Biochemist: The target is Arabidopsis thaliana chloroplastic ferredoxin-thioredoxin reductase subunit A2: CDIAVKSAASVDADADLSSSTSLETEEDEKAKEKIGARVRVTVPLKVYHVVRVPEVELMGMEGFIKDYVVLWKGKKISANLPFKVQFVKEIEGRGPVKFFTHLKEDEFELIDP

The starting antibody Fv, with heavy (H:) and light (L:) chains each numbered sequentially, is: VH: QVQLQESGPGLVKPSETLSLTCTVSGFTVSDYSWHWVRQAPGKGLEWLGVIFTGGVTNYNTPFTSRLTISVDTSKNQFSLKLSSVTAADTAVYYCARKKDNAFAHWGQGTLVTVSS VL: EIVLTQSPDFQSVTPKEKVTITCRASQSVDDYLHWYQQKPDQSPKLLIKHATTLQSGIPSRFSGSGSGTDFTLTINSLEAEDAATYYCQQRYSLLPTFGQGTKLEIK

Predicted complex (target, then binder):
């Protein structure tokens, strides 16, 4: 289950793999077309890696797709959560804090400004 | 594989709307995201905006009030309209496709001159 | 807005020399930094994506390095055909930006 906890620092699917771009599927290529889009999280999700914030509820938060991660050093990896999404949360005493969460396609919707 | 071709008037009068079309070959226009980039004569590259699948757009800040990017699926084209143009909008306009965060495919470019 | 500052703006170079072009970002862009070559009257051509990945069909004399804020494009043995303007470009933020360009001419 990938439900309640997402962390950029704890997501590590592999190491030391050789590269090959021919491993990406047509669906991966089309999904990459969303990189740079603004999104809103549409499901309940919680993360715990934001400094001085024990728990952040992501539902309804806006961010943007930073990257689509299905390859490591050119080798295909088994990633359930391929969309790397950037969020910014205002933290009292700190100002805006940037963090990342990996999501799957049915956890967000694309939005206009 | 993908081929992009800009078309439209090369001369536009000040205060009017600059309108360009990019014809896409090899890809279905509605399945991908498409970009416009321009280059004033002797100057660098300036990103204008993108249209994503589903019609969501993102425009560079100075252009948010003047720029419209749209898709015509029946002609497999996407387009740019830039209203209220001035001489500062004189540039070569490129349509482009981003792959893996980089602009890997570019049209040939079309010069648009804004002249009174 | 992430500003990319290239150096130098212009360089006149002799064939076979090693050429180094730098790009400095106003804030970290991790490795979301790409390099393009644009010859006169032509469209830009992608050389290197993600700071270091040489694109298919680009001669091996081109290489890229760096991460974060400081990036370098290197041409190890300049050829006459390499006379062009070179641009760096970031896509770390929602707003992609380009450096101002570095023009290389052959002496």
């Amino acid at each position: 289950c990938d439900i309640a906890v997402k962390s950029a620092a704890s997501v590590d699917a592999d190491a030391d793999l050789s590269s090959s771009t021919s491993l990406e599927t047509e669906e991966d290529e089309k999904a990459k077309e969303k990189i740079g889009a603004r999104v809103r999280v549409t499901v309940p999700l919680k993360v715990y890696h934001v400094v001085r914030v024990p728990e952040v509820e992501l539902m309804g938060m806006e961010g943007f797709i930073k990257d689509y991660v299905v390859l490591w050093k050119g080798k295909k990896i088994s990633a359930n959560l391929p969309f790397k999404v950037q969020f910014v949360k205002e933290i009292e005493g700190r100002g805006p804090v940037k963090f990342f969460t990996h999501l799957k396609e049915d956890e967000f919707e694309l939005i206009d400004p | 594989q993908v081929q992009l071709q800009e078309s439209g008037p090369g001369l536009v009068k000040p205060s009017e709307t600059l309108s360009l079309t990019c014809t896409v070959s090899g890809f279905t226009v509605s399945d991908y995201s498409w970009h416009w980039v321009r280059q004033a004569p002797g100057k660098g590259l300036e990103w204008l905006g993108v249209i994503f699948t589903g019609g969501v757009t993102n425009y560079n800040t100075p252009f948010t009030s003047r720029l419209t990017i749209s898709v015509d699926t029946s002609k497999n084209q996407f387009s740019l309209k830039l209203s209220s143009v001035t001489a500062a909008d004189t540039a070569v306009y490129y349509c482009a496709r981003k792959k893996d965060n980089a602009f890997a495919h570019w049209g040939q470019g079309t010069l648009v001159t804004v002249s009174s | 807005e992430i500003v990319l500052t290239q150096s130098p703006d212009f360089q006149s170079v002799t064939p076979k020399e090693k050429v180094t072009i730098t790009c400095r970002a106003s804030q970290s862009v991790d490795d979301y930094l790409h390099w393009y070559q644009q010859k006169p009257d032509q469209s830009p051509k992608l050389l290197i994506k993600h700071a270091t990945t040489l694109q298919s069909g680009i001669p091996s004399r081109f290489s890229g390095s760096g991460s974060g804020t400081d990036f370098t494009l290197t041409i190890n043995s300049l050829e006459a055909e390499d006379a062009a303007t070179y641009y760096c470009q970031q896509r770390y933020s929602l707003l992609p930006t380009f450096g101002q360009g570095t023009k290389l001419e052959i002496k």

Structural biologist: Every structure and binding effect here comes from prediction, so treat them as plausible estimates rather than measurements.

Biochemist: What does H:F52->Y + L:Y92->D do?

Structural biologist: Predicted binding is essentially unchanged, so the start remains our reference, the best design so far. H:Y52 still lies against target K34, G36 and A37, adding hydrogen bonds to the backbone of the latter two. L:D92 replaces tyrosine's packing and hydrogen bonds with salt bridges to target K66 and K98. The mutations could both be neutral, or could cancel.

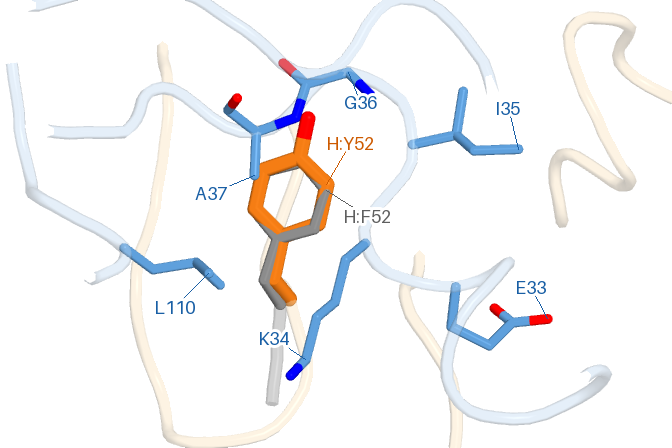
H:F52->Y by target K34, G36 and A37, with the old side chain gray, the new one orange and target residues blue. Here and below, any dashes link polar atoms that lie close in one sampled model; the description keeps to bonds found in a majority of the models.

Biochemist: And L:Y92->D alone?

Structural biologist: Predicted binding is improved, and this becomes the reference. The CDR-L3 aspartate pairs with target K66 and K98, and L:D30 also gains a salt bridge to K66. Negative charge seems to suit these lysines, and H:F52->Y probably masks that benefit in the previous design.

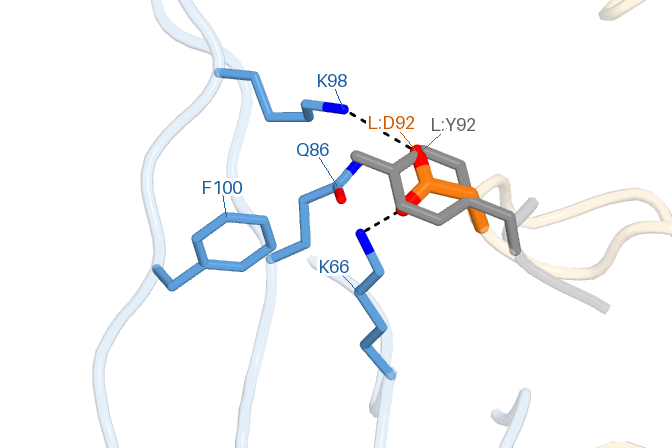
L:Y92->D with target K66, Q86 and K98.

Biochemist: What about L:D92->Q?

Structural biologist: That is expected to hurt. Glutamine hydrogen-bonds to target K66 but, being neutral, forms neither salt bridge, and the one from L:D30 goes too. Polarity alone appears insufficient, so aspartate stays.

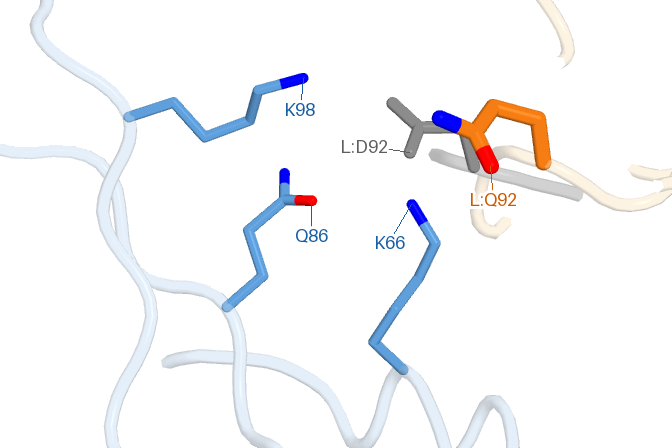
L:D92->Q with target K66, Q86 and K98.

Biochemist: How does H:D31->H fare in CDR-H1?

Structural biologist: Predicted binding is about the same, and the reference stands. A salt bridge to target K30 gives way to a hydrogen bond with target D14, which H:T28 also reaches. This looks like an even exchange.

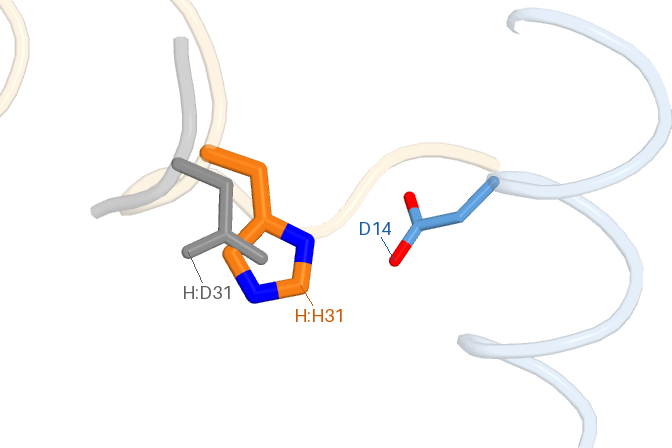
H:D31->H near target D14, with the old binder laid onto the new pose.

Biochemist: What comes of H:V56->S + L:L94->F?

Structural biologist: A predicted loss, so neither is adopted. Valine in CDR-H2 rests against target D112, whereas the smaller serine hardly reaches that stretch. L:F94 keeps leucine's contact with target F64 and extends to R38, while L:R91 loses its hydrogen bond to the target's K66 backbone. This design cannot separate the two mutations.

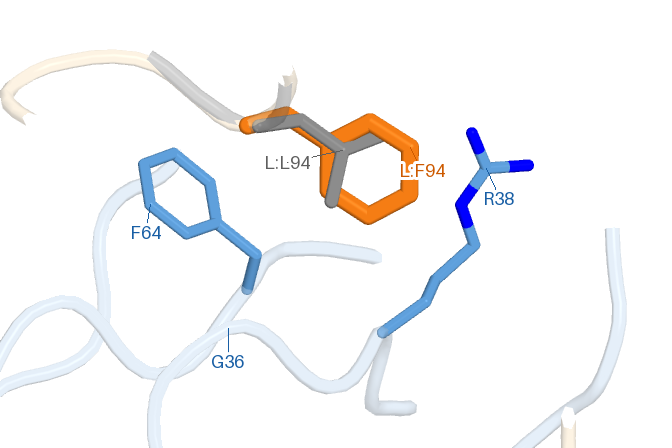
L:L94->F with target G36, R38 and F64.

Biochemist: And H:F52->Y + H:D100->Y?

Structural biologist: This design is predicted to bind worse than the reference. H:Y52 again hydrogen-bonds to the backbone of target G36 and A37. In CDR-H3, H:Y100 leans on target K32 but gives up aspartate's salt bridge to it. Losing that charge pair may matter, though H:Y52 is also suspect.

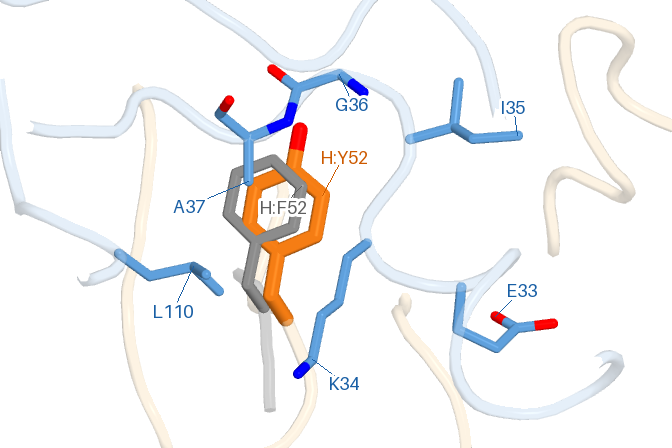
H:F52->Y beside target K34, G36 and A37.

Biochemist: What happens with H:Y32->D + H:D100->W?

Structural biologist: Predicted binding is far weaker. The antibody cannot be placed reliably, so its new contacts are unknown. In the reference, H:Y32 sits against target E33 and H:D100 pairs with target K32. Putting an acid near E33 while removing that salt bridge could be costly, but this is only inference.

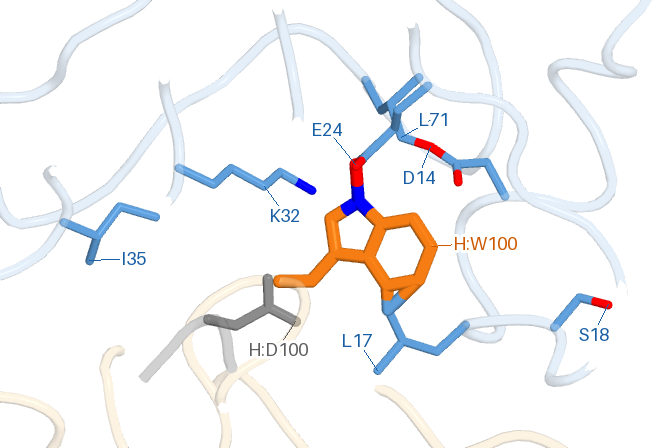
H:D100->W with target E24, K32 and I35 among the residues drawn.

Biochemist: How about H:V56->L + H:R97->N?

Structural biologist: There is no clear predicted change, so the reference is kept. Leucine spreads beyond target D112 to L110 and I111, while asparagine forfeits arginine's salt bridge with target E33. Extra packing may offset the lost charge pair, or both may matter little.

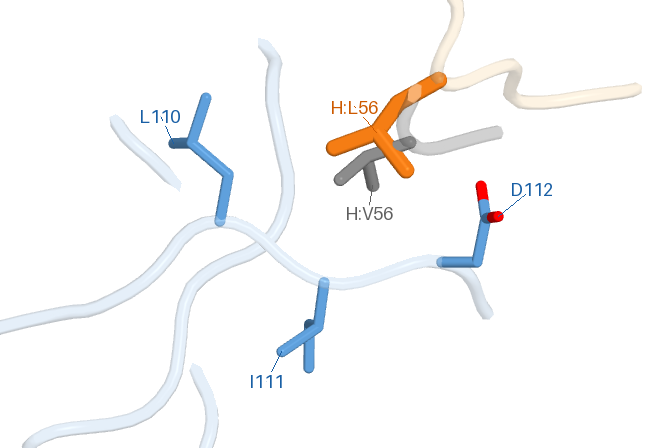
H:V56->L with target L110, I111 and D112.

Biochemist: What does H:F52->Q do?

Structural biologist: It brings a large predicted loss. Phenylalanine covers target K34, G36 and A37, but glutamine retains only A37, and H:S33 loses a hydrogen bond to target E33. A flat ring probably suits the backbone exposed around the glycine much better than a flexible polar chain does.

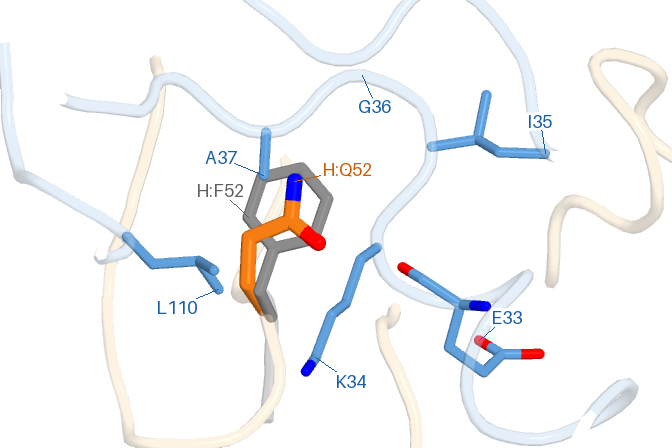
H:F52->Q with target K34, G36 and A37.

Biochemist: And H:V56->W + H:N101->Y?

Structural biologist: Predicted binding is reduced. Tryptophan spans target L110, I111 and D112. Tyrosine meets target I35 and hydrogen-bonds to D67, both of which asparagine only grazes. Those additions do not explain the result. The bulk may disturb neighbours, since L:D30 and L:Y32 lose contacts with target K66.

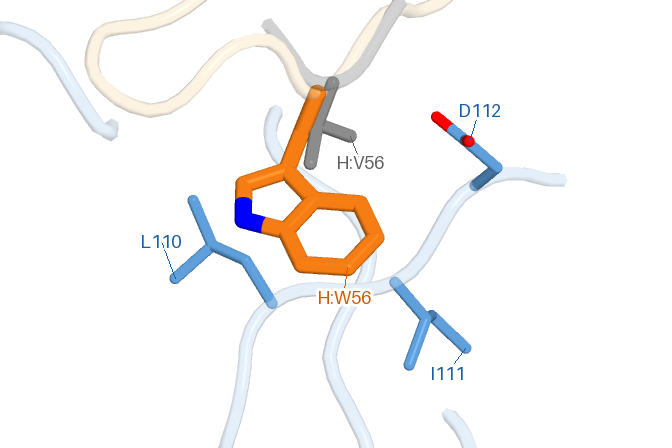
H:V56->W with target L110, I111 and D112.

Biochemist: What about L:R91->S + L:L94->F?

Structural biologist: The pair is expected to help, and both join L:D92 in the reference. Serine largely withdraws from target K66, which arginine contacts, while L:F94 lies against target R38 as well as F64. Elsewhere, H:F52 reaches target L110 and H:N58 hydrogen-bonds to the target's R38 backbone. Removing arginine may ease repulsion near the lysine, and the ring may pack more fully. However, L:F94 also appears in the predicted loss with H:S56, so neither mutation earns the credit alone.

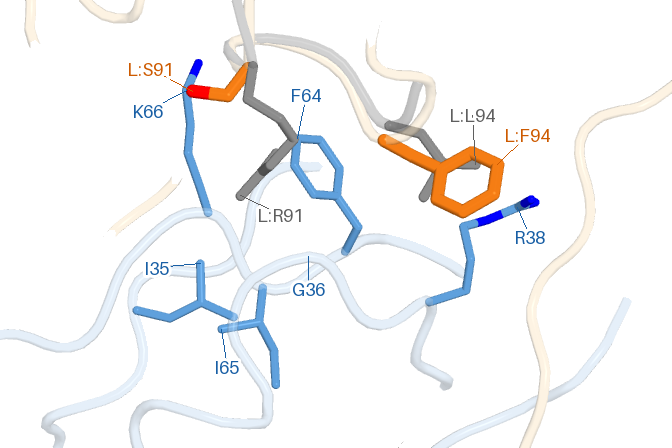
L:R91->S + L:L94->F with target R38, F64 and K66.

Biochemist: What is the effect of L:P96->W?

Structural biologist: Predicted binding is stronger, and this design becomes the reference. Proline makes no consistent target contact, whereas tryptophan reaches from CDR-L3 to target G36 and F64, plausibly filling unused space with its broad ring. The pose shifts too, restoring the salt bridge from L:D30 to target K66 and a hydrogen bond from H:K98 to the target's I35 backbone.

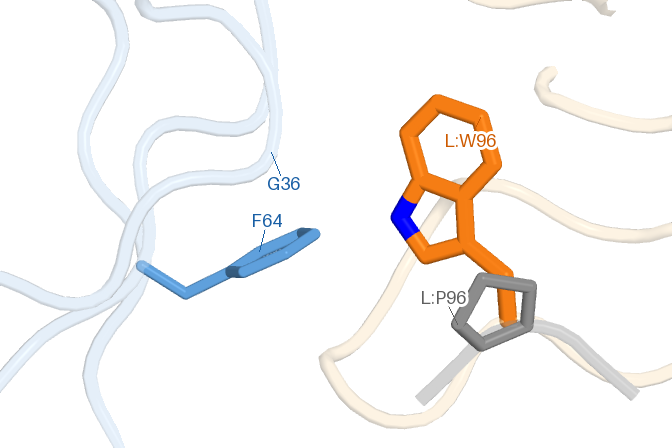
L:P96->W with target G36 and F64.

Biochemist: And L:W96->H?

Structural biologist: It is predicted to bind worse, so tryptophan stays. Histidine keeps no lasting hold on target G36 or F64, and as the pose moves, H:F52 and H:V56 slip off target L110. A smaller, more polar ring apparently cannot bridge the gap.

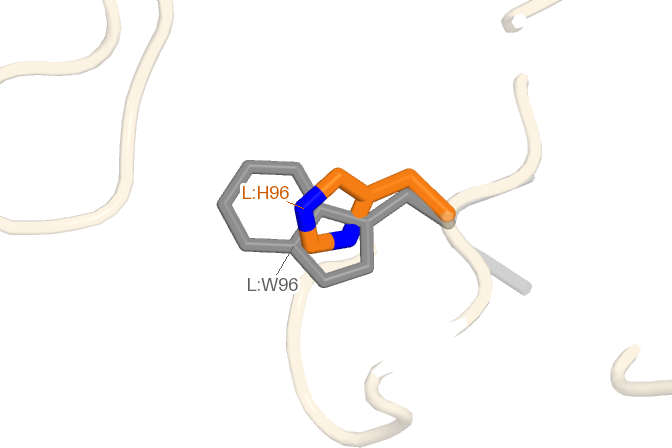
L:W96->H, with the old binder laid onto the new pose and no target residue near enough to draw.

Biochemist: How does L:S93->D compare?

Structural biologist: Predicted binding is weaker than the reference's. Serine hydrogen-bonds to target Q86; aspartate loses that bond and only brushes target F64. The antibody also shifts, breaking the hydrogen bond from H:T57 to target D112. The benefit of an acid at L:92 seems not to extend next door.

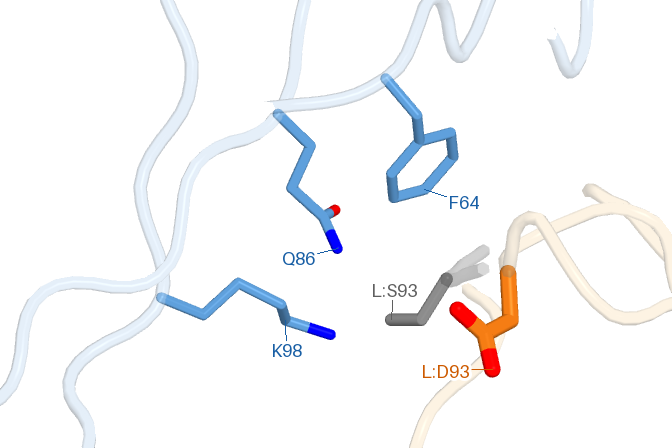
L:S93->D with target F64, Q86 and K98.

Biochemist: What does H:F52->Y do by itself?

Structural biologist: It is expected to hurt, so phenylalanine remains. The hydroxyl again bonds to the backbone of target G36 and A37, but packing against G36 is lost. The pose changes, parting L:D30 from target K66 and loosening L:Y32 at target D67. Accommodating the hydroxyl may cost more than its bonds return, which fits both earlier designs containing it.

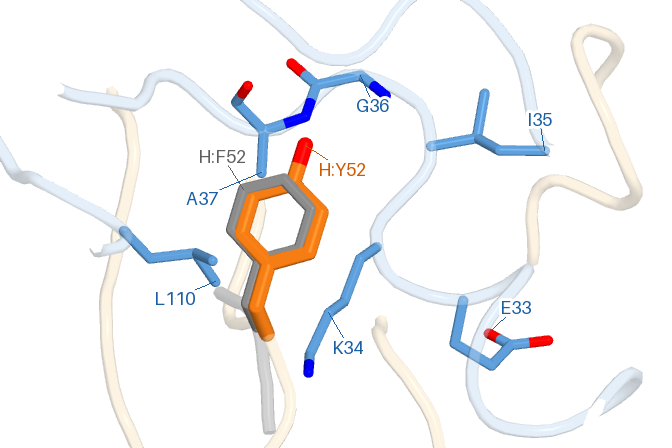
H:F52->Y with target K34, G36, A37 and L110.

Biochemist: Which design is best overall?

Structural biologist: The one carrying L:R91->S + L:Y92->D + L:L94->F + L:P96->W, all in CDR-L3. It is predicted to bind far better than the start, and its interface is modelled with confidence.

Its sequence is: VH: QVQLQESGPGLVKPSETLSLTCTVSGFTVSDYSWHWVRQAPGKGLEWLGVIFTGGVTNYNTPFTSRLTISVDTSKNQFSLKLSSVTAADTAVYYCARKKDNAFAHWGQGTLVTVSS VL: EIVLTQSPDFQSVTPKEKVTITCRASQSVDDYLHWYQQKPDQSPKLLIKHATTLQSGIPSRFSGSGSGTDFTLTINSLEAEDAATYYCQQSDSFLWTFGQGTKLEIK

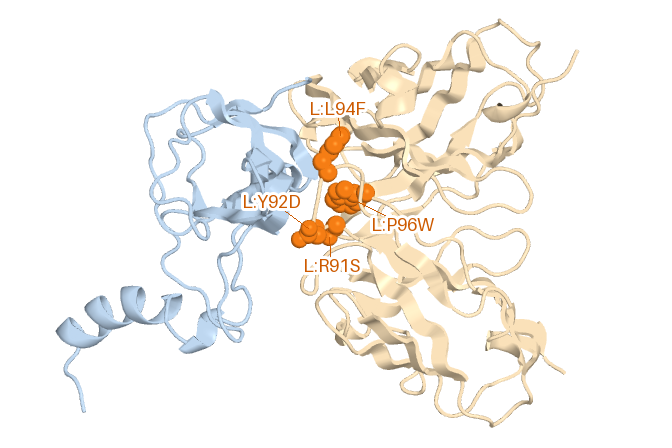
The whole final complex, with the target pale blue, the binder pale orange and side chains that differ from the start as orange spheres.

Biochemist: So what does this target want from a binder?

Structural biologist: The predictions favor aromatic cover around target G36, A37 and F64, from phenylalanine at H:52 and tryptophan at L:96. They also favor aspartate at L:92, between target K66 and K98, and serine at L:93 for target Q86. Single mutations support each of those choices. A small side chain at L:91 and phenylalanine at L:94, against target R38 and F64, are supported only as a pair.

On the target's helix, the best design keeps H:Y32, H:S33 and H:R97 at E33, and H:D100 at K32, though none is tested alone. A moderately sized hydrophobic residue at H:56 appears to suit target L110 and I111.

The predictions disfavor glutamine or even tyrosine at H:52, a neutral residue at L:92, an acid at L:93, and histidine or proline at L:96. Less certainly, since the evidence comes from pairs, they disfavor an acid at H:32, serine or tryptophan at H:56, and bulky aromatics at H:100 or H:101. Added contacts are expected to help mainly when the aromatic packing and the charge pairing with the target's lysines survive.